Q: The target is the bacterial toxin RelG, from Actinomycetota: MGYTVRFTSTARRDLHKLPPRVLSAVIEFAFGDLAHEPHRVGKPLRRELTGLYSARRGPYRLLYRIDQGRSLVLIQRVDQIASR

The starting binder is a nanobody: ELQLVESGGGLVQAGGSLTVSCAASGFTIRNYVMHWSRQAPGKERELVATILTDGMTIYADTVKGRFTISRDNAKNTLYLQMNSLKPEDTAMYYCARLDSSRGAKYYWGQGTQVTVSG

With residues numbered sequentially along each chain, how does it sit?

A: All structures and outcomes here are computed predictions, not measurements. The binder lies mostly against target helices. Its Val33, Leu52 and Leu98 gather around target Phe31, while its Leu47 and Ile58 meet target Leu23. In the binder's CDR3 loop, Arg102 and Tyr106 reach target Glu37 and Glu28, respectively.

Q: The first round changes binder Tyr106, which packs against and hydrogen-bonds to target Glu28, to Thr. What happens to affinity?

A: Predicted affinity decreases, so the start remains the running best. No reliable pose emerges. Threonine is probably too short to reach the glutamate.

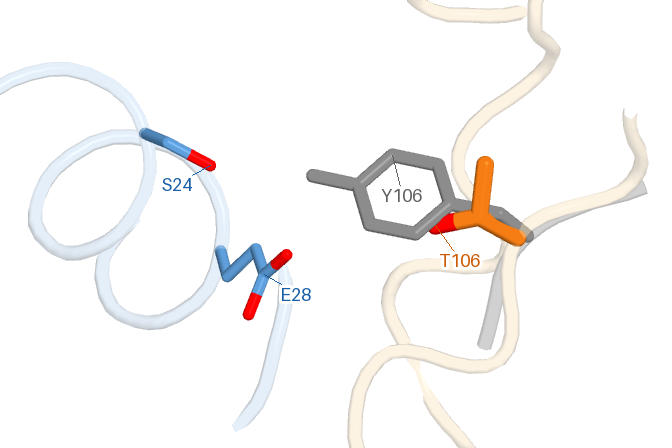
Tyr106 to Thr near target Ser24 and Glu28, with the old side chain gray, the new one orange and target residues blue. Each close-up shows one of several predicted models, with close polar atoms joined by dashes; the text goes by what most predictions agree on, which may be fewer bonds.

Q: Next come Met56 to Val and Ser100 to Pro. Met56 rests on target Arg12; Ser100 grazes target Phe31, Gly32 and His36. Does the pair favour binding?

A: It does in the prediction, and both carry forward. Val56 still meets target Arg12, Pro100's backbone hydrogen-bonds to target His36, and binder Asp54 gains contact with target Arg6. Proline may steady CDR3, though neither substitution is isolated.

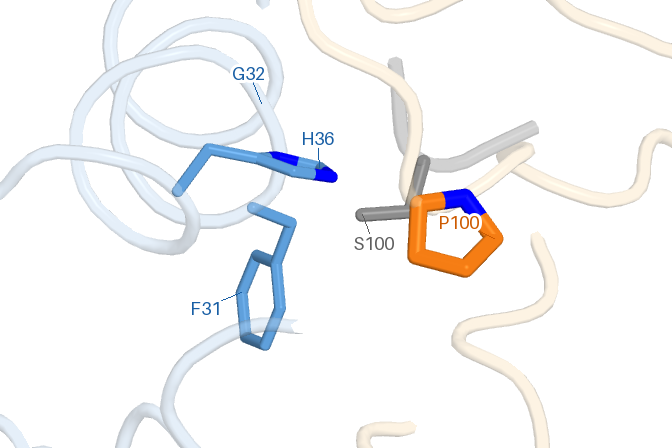
Ser100 to Pro near target Phe31, Gly32 and His36.

Q: Ser101 to Gly, where serine brushes target Gly32 and His36: keep or toss?

A: Either; predicted binding is about the same, and the running best stands. Binder Gly101 and Gly103 gain backbone hydrogen bonds to target Phe31 and Asp33, respectively. Added flexibility might offset them.

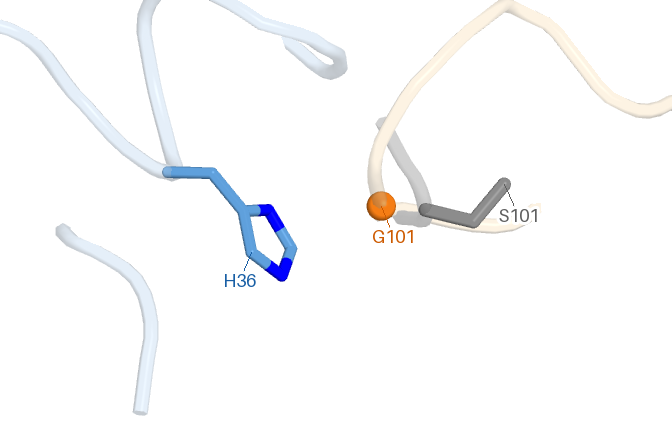
Ser101 to Gly near target His36.

Q: Binder Leu52 touches target Phe7 and Phe31. Binder Arg102 contacts target His36 and salt-bridges to target Glu37, near the target's like-charged Arg40. Is binding gained or reduced with Leu52 to Trp and Arg102 to Ser?

A: Reduced, by prediction, with no dependable pose. Tryptophan may crowd the phenylalanines, and serine cannot form the salt bridge; either could be responsible.

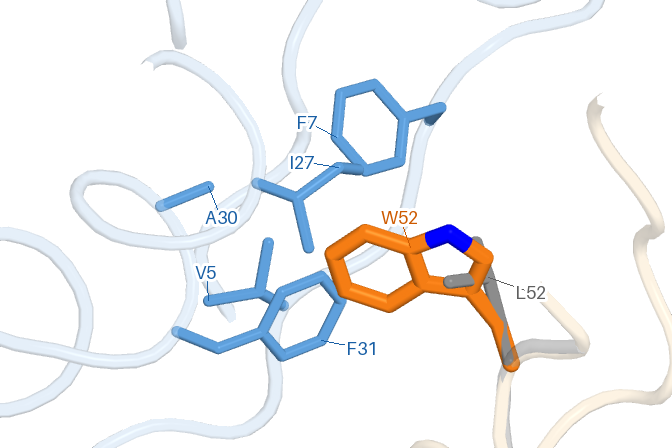
Leu52 to Trp, overlaid on the earlier pose, near target Phe7, Ile27 and Phe31.

Q: Binder Val33 leans on target Phe31, and Pro100 has its backbone bond to target His36. How do Val33 to Asn and Pro100 to Gly affect affinity?

A: There is no discernible predicted effect, and neither is adopted. Both contacts persist, and binder Tyr59 gains a backbone hydrogen bond to target His16. The bond at position 100 apparently needs no proline ring.

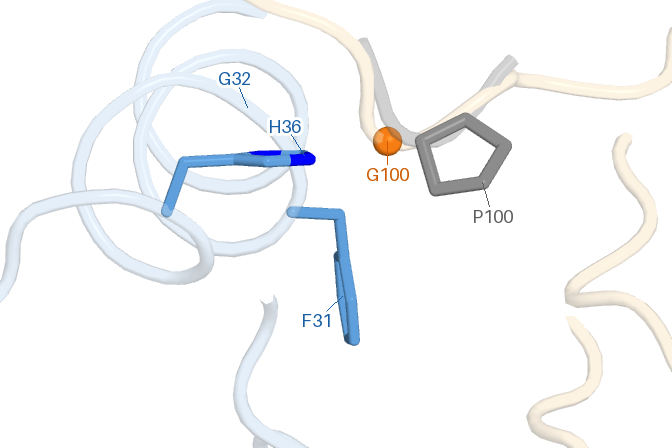
Pro100 to Gly near target Phe31, Gly32 and His36.

Q: Take Leu52 to Met, beside target Phe7 and Phe31, with Arg102 to Lys, beside target His36 and Glu37. Is binding favoured or disfavoured?

A: Disfavoured, as modelled. Met52 retains both phenylalanine contacts, while Lys102 touches target His36 but loses the salt bridge. That loss may matter, as may methionine's greater flexibility.

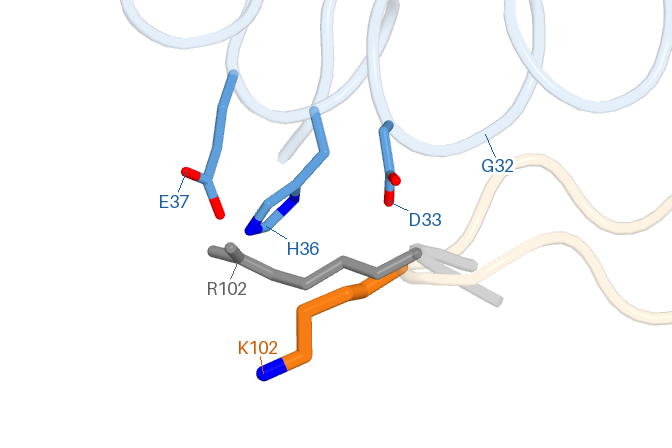
Arg102 to Lys near target Gly32, Asp33, His36 and Glu37.

Q: Val33 to Ile alone, at the CDR1 contact with target Phe31: keep or toss?

A: Keep; predicted binding improves greatly, making this the running best. Ile33 stays on target Phe31, now joined by binder Pro100. Binder Asp61 gains packing and a backbone-to-backbone hydrogen bond with target Leu18, while binder Arg102 loses packing against target Glu37 but keeps the salt bridge. The extra carbon probably fills the hydrophobic patch better and subtly reseats the binder.

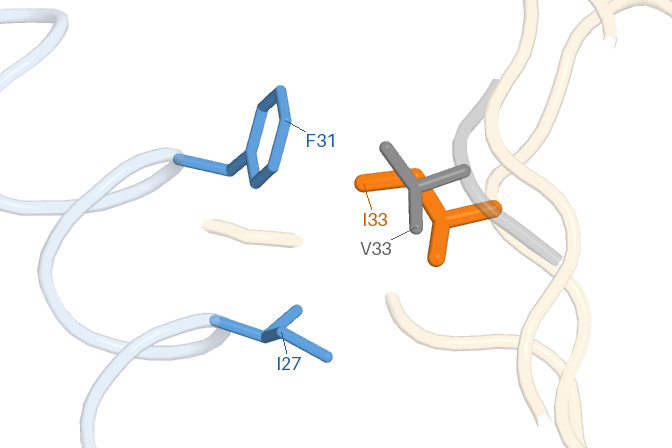
Val33 to Ile near target Ile27 and Phe31.

Q: Binder Tyr59 now packs against target His16 and bonds to it through the backbone. Pro100 meets target Phe31, and Tyr106 target Glu28. Is binding gained or reduced with Tyr59 to Leu, Pro100 to Lys and Tyr106 to Ser?

A: Sharply reduced in the prediction, without a trustworthy pose. Shortening residue 106 echoes the first round, but all three could contribute.

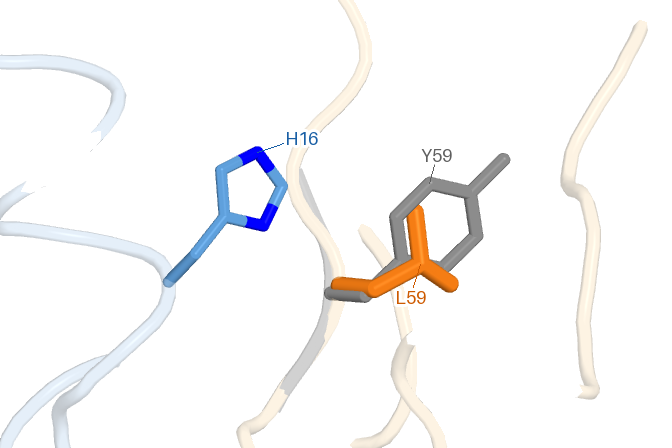
Tyr59 to Leu near target His16.

Q: Binder Val56 lies against target Arg12, and Arg102 pairs with target Glu37. What do Val56 to Asp and Arg102 to Glu do to affinity?

A: Predicted affinity falls steeply, and the pose is uncertain. Glu102 would probably repel target Glu37. Aspartate near arginine sounds attractive, but valine may be using that arginine's nonpolar stem, which suits a charge poorly.

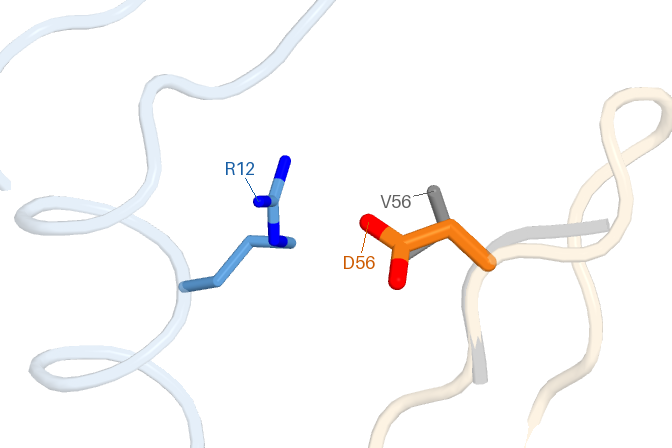
Val56 to Asp, overlaid on the earlier pose, near target Arg12.

Q: Binder Ile58 nestles among target Leu15, His16 and Leu23. Does Ile58 to Trp favour binding or disfavour it?

A: It strongly disfavours predicted binding, leaving no convincing placement. The double ring is probably too large for a space that fits isoleucine.

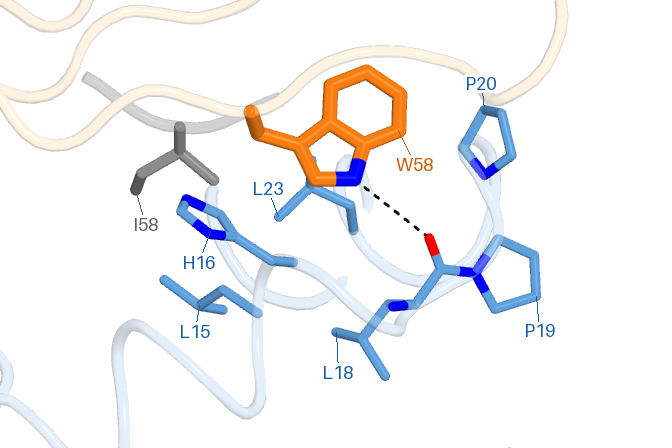
Ile58 to Trp near target Leu15, His16, Leu18 and Leu23.

Q: His35 to Phe, Tyr59 to Leu and Arg102 to Lys replace residues contacting target Ile27, His16 and Glu37, respectively. Keep or toss?

A: Toss; computed binding is far worse. With no reliable pose, contacts cannot identify the cause, though the latter two substitutions also appear in earlier losing combinations.

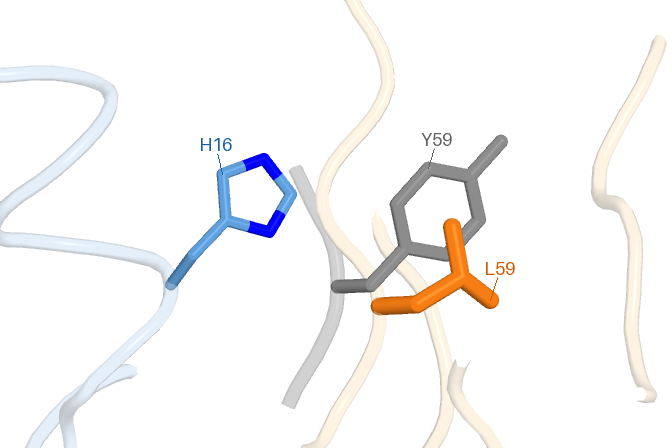
Tyr59 to Leu beside target His16.

Q: Binder Leu98 skims target Ile27, Arg102 pairs with target Glu37, and Ala104 sits against target Glu28. Is binding gained or reduced with Leu98 to Lys, Arg102 to His and Ala104 to Tyr?

A: Predicted binding is greatly reduced, and no pose is settled. Charge beside a hydrophobic patch, a lost salt bridge and crowding at position 104 are all plausible causes.

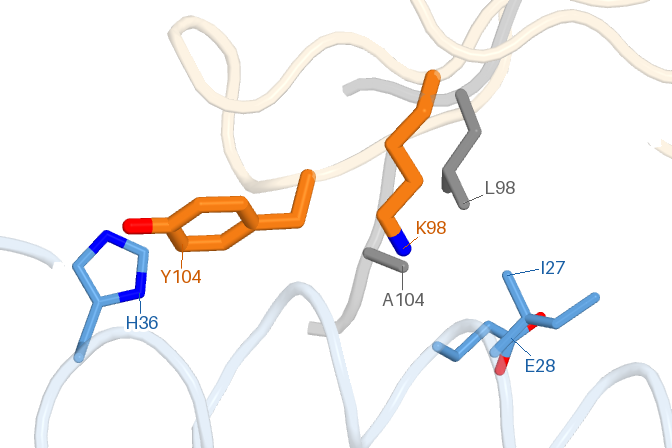
Ala104 to Tyr and Leu98 to Lys, overlaid on the earlier pose, near target Ile27, Glu28 and His36.

Q: Binder Asp54 forms a salt bridge with target Arg6. How does Asp54 to Gly affect affinity?

A: Expected affinity drops sharply. Gly54 makes no consistent target contact, suggesting that the charge pair is an important anchor for CDR2.

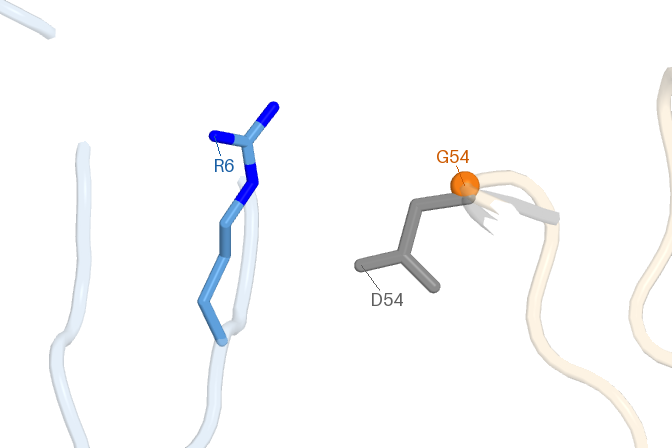
Asp54 to Gly near target Arg6.

Q: Does Leu52 to Gly, at the contact with target Phe7 and Phe31, favour binding or disfavour it?

A: It heavily disfavours modelled binding, and the binder finds no clear placement. Removing the side chain probably leaves a hollow against both aromatic rings.

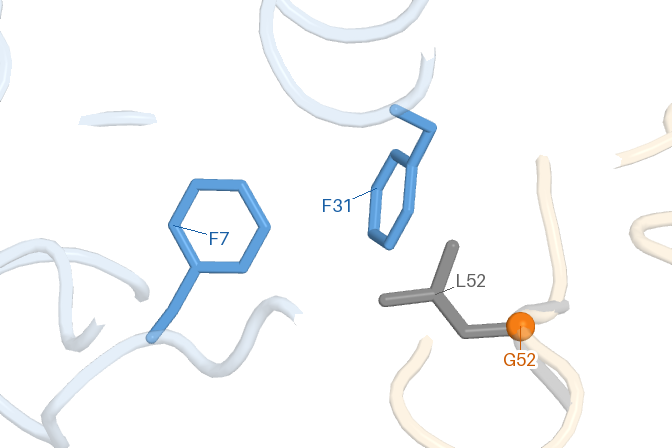
Leu52 to Gly, overlaid on the earlier pose, near target Phe7 and Phe31.

Q: Pro100 to Trp and Ala104 to His change residues resting on target Phe31 and Glu28, respectively. Keep or toss?

A: Toss; predicted binding worsens greatly, with no dependable pose. Both add bulk where CDR3 approaches the target, so crowding seems likely at one or both.

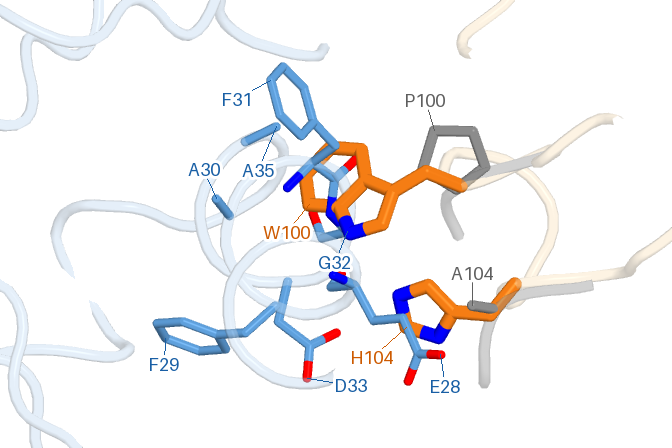
Pro100 to Trp and Ala104 to His, overlaid on the earlier pose, near target Glu28, Phe31 and Gly32.

Q: Is binding gained or reduced with Asp54 to Ser, again at the salt bridge to target Arg6?

A: Greatly reduced, as computed, and the pose is unresolved. Together with the glycine result, this suggests that a small polar group cannot replace the negative charge.

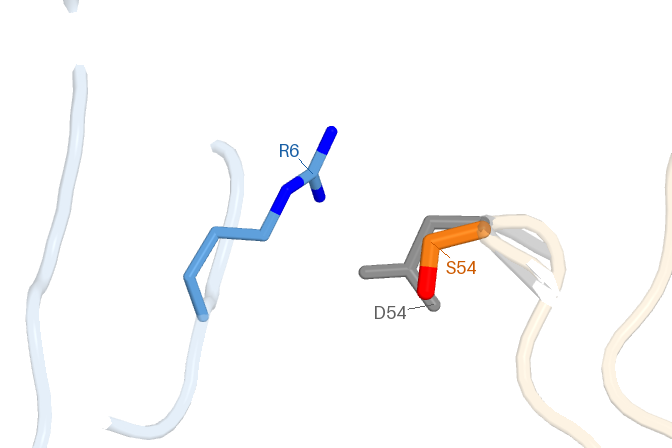
Asp54 to Ser, overlaid on the earlier pose, near target Arg6.

Q: Binder Tyr59 and Tyr106 pack and hydrogen-bond with target His16 and Glu28, respectively. What is the effect of Tyr59 to Thr with Tyr106 to Arg?

A: Predicted affinity decreases greatly. Arg106 salt-bridges to target Glu28 and hydrogen-bonds to target Ser24, but Thr59 hardly reaches target His16. Binder Thr50 also loses target Ile27, and binder Asp61 loses its backbone bond to target Leu18. The new charge pair apparently cannot make up for those losses.

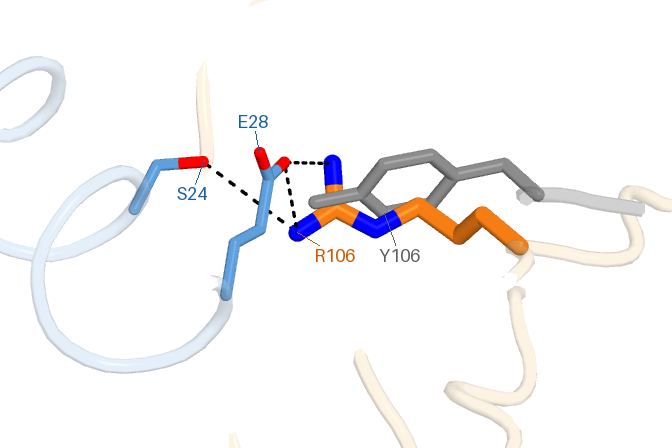
Tyr106 to Arg near target Ser24 and Glu28.

Q: Binder Thr57 grazes target His16, which binder Tyr59 holds, and Ser101 brushes target His36. Do Thr57 to Pro, Tyr59 to Ser and Ser101 to Gly favour binding or disfavour it?

A: They favour predicted binding, and all join the running best. Ser59 keeps the backbone bond to target His16, while Pro57 and Gly101 touch the target only lightly. Binder Ile33, Ile58 and Asp61 gain contacts with target Ile27, Arg12 and Lys17, respectively. Proline may shape CDR2 for a closer fit, but no substitution can be credited alone.

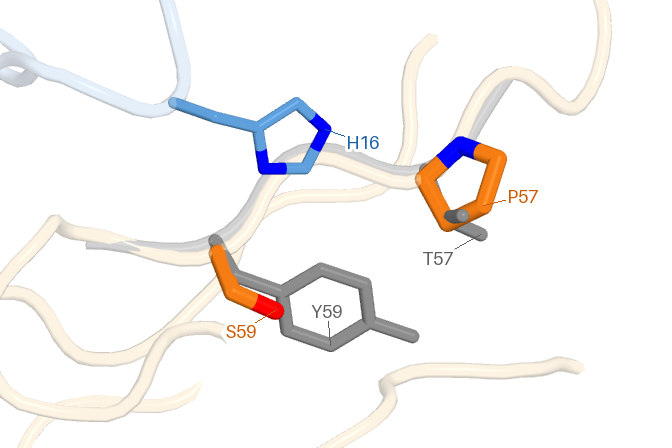
Tyr59 to Ser and Thr57 to Pro near target His16.

Q: Which design is best overall?

A: The one carrying Ile33, Val56, Pro57, Ser59, Pro100 and Gly101, predicted to bind far better than the start: ELQLVESGGGLVQAGGSLTVSCAASGFTIRNYIMHWSRQAPGKERELVATILTDGVPISADTVKGRFTISRDNAKNTLYLQMNSLKPEDTAMYYCARLDPGRGAKYYWGQGTQVTVSG

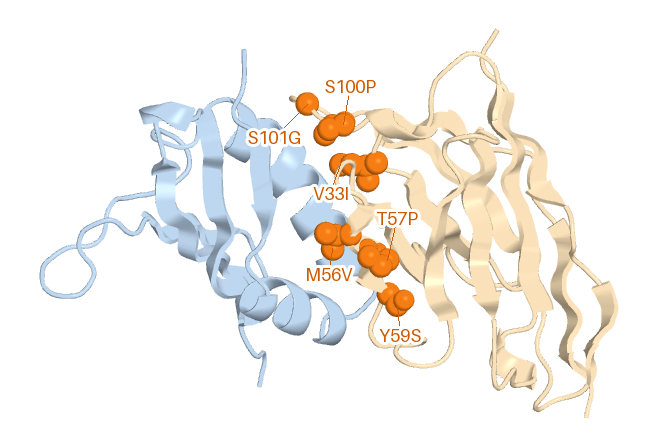
The final complex, with the target pale blue, the binder pale orange and side chains that differ from the start as orange spheres.

Q: What does this target want from a binder?

A: The predictions favour medium-sized hydrophobic side chains on its nonpolar face: binder Ile33 against target Ile27 and Phe31, Leu52 against target Phe7 and Phe31, and Ile58 against target Leu15 and Leu23. Around these, they favour acidic Asp54 opposite target Arg6 and the long reach of Tyr106 to target Glu28. Binder positions 59 and 61 supply backbone hydrogen bonds to target His16 and Leu18, and position 59 can do so without an aromatic ring.

They disfavour tryptophan at binder position 58, glycine at 52, loss of charge at 54 and a short side chain at 106. Less directly, the combined substitutions argue for keeping 100 and 104 compact, 56 nonpolar and 102 as arginine, although Arg102 is not among the final design's main contacts.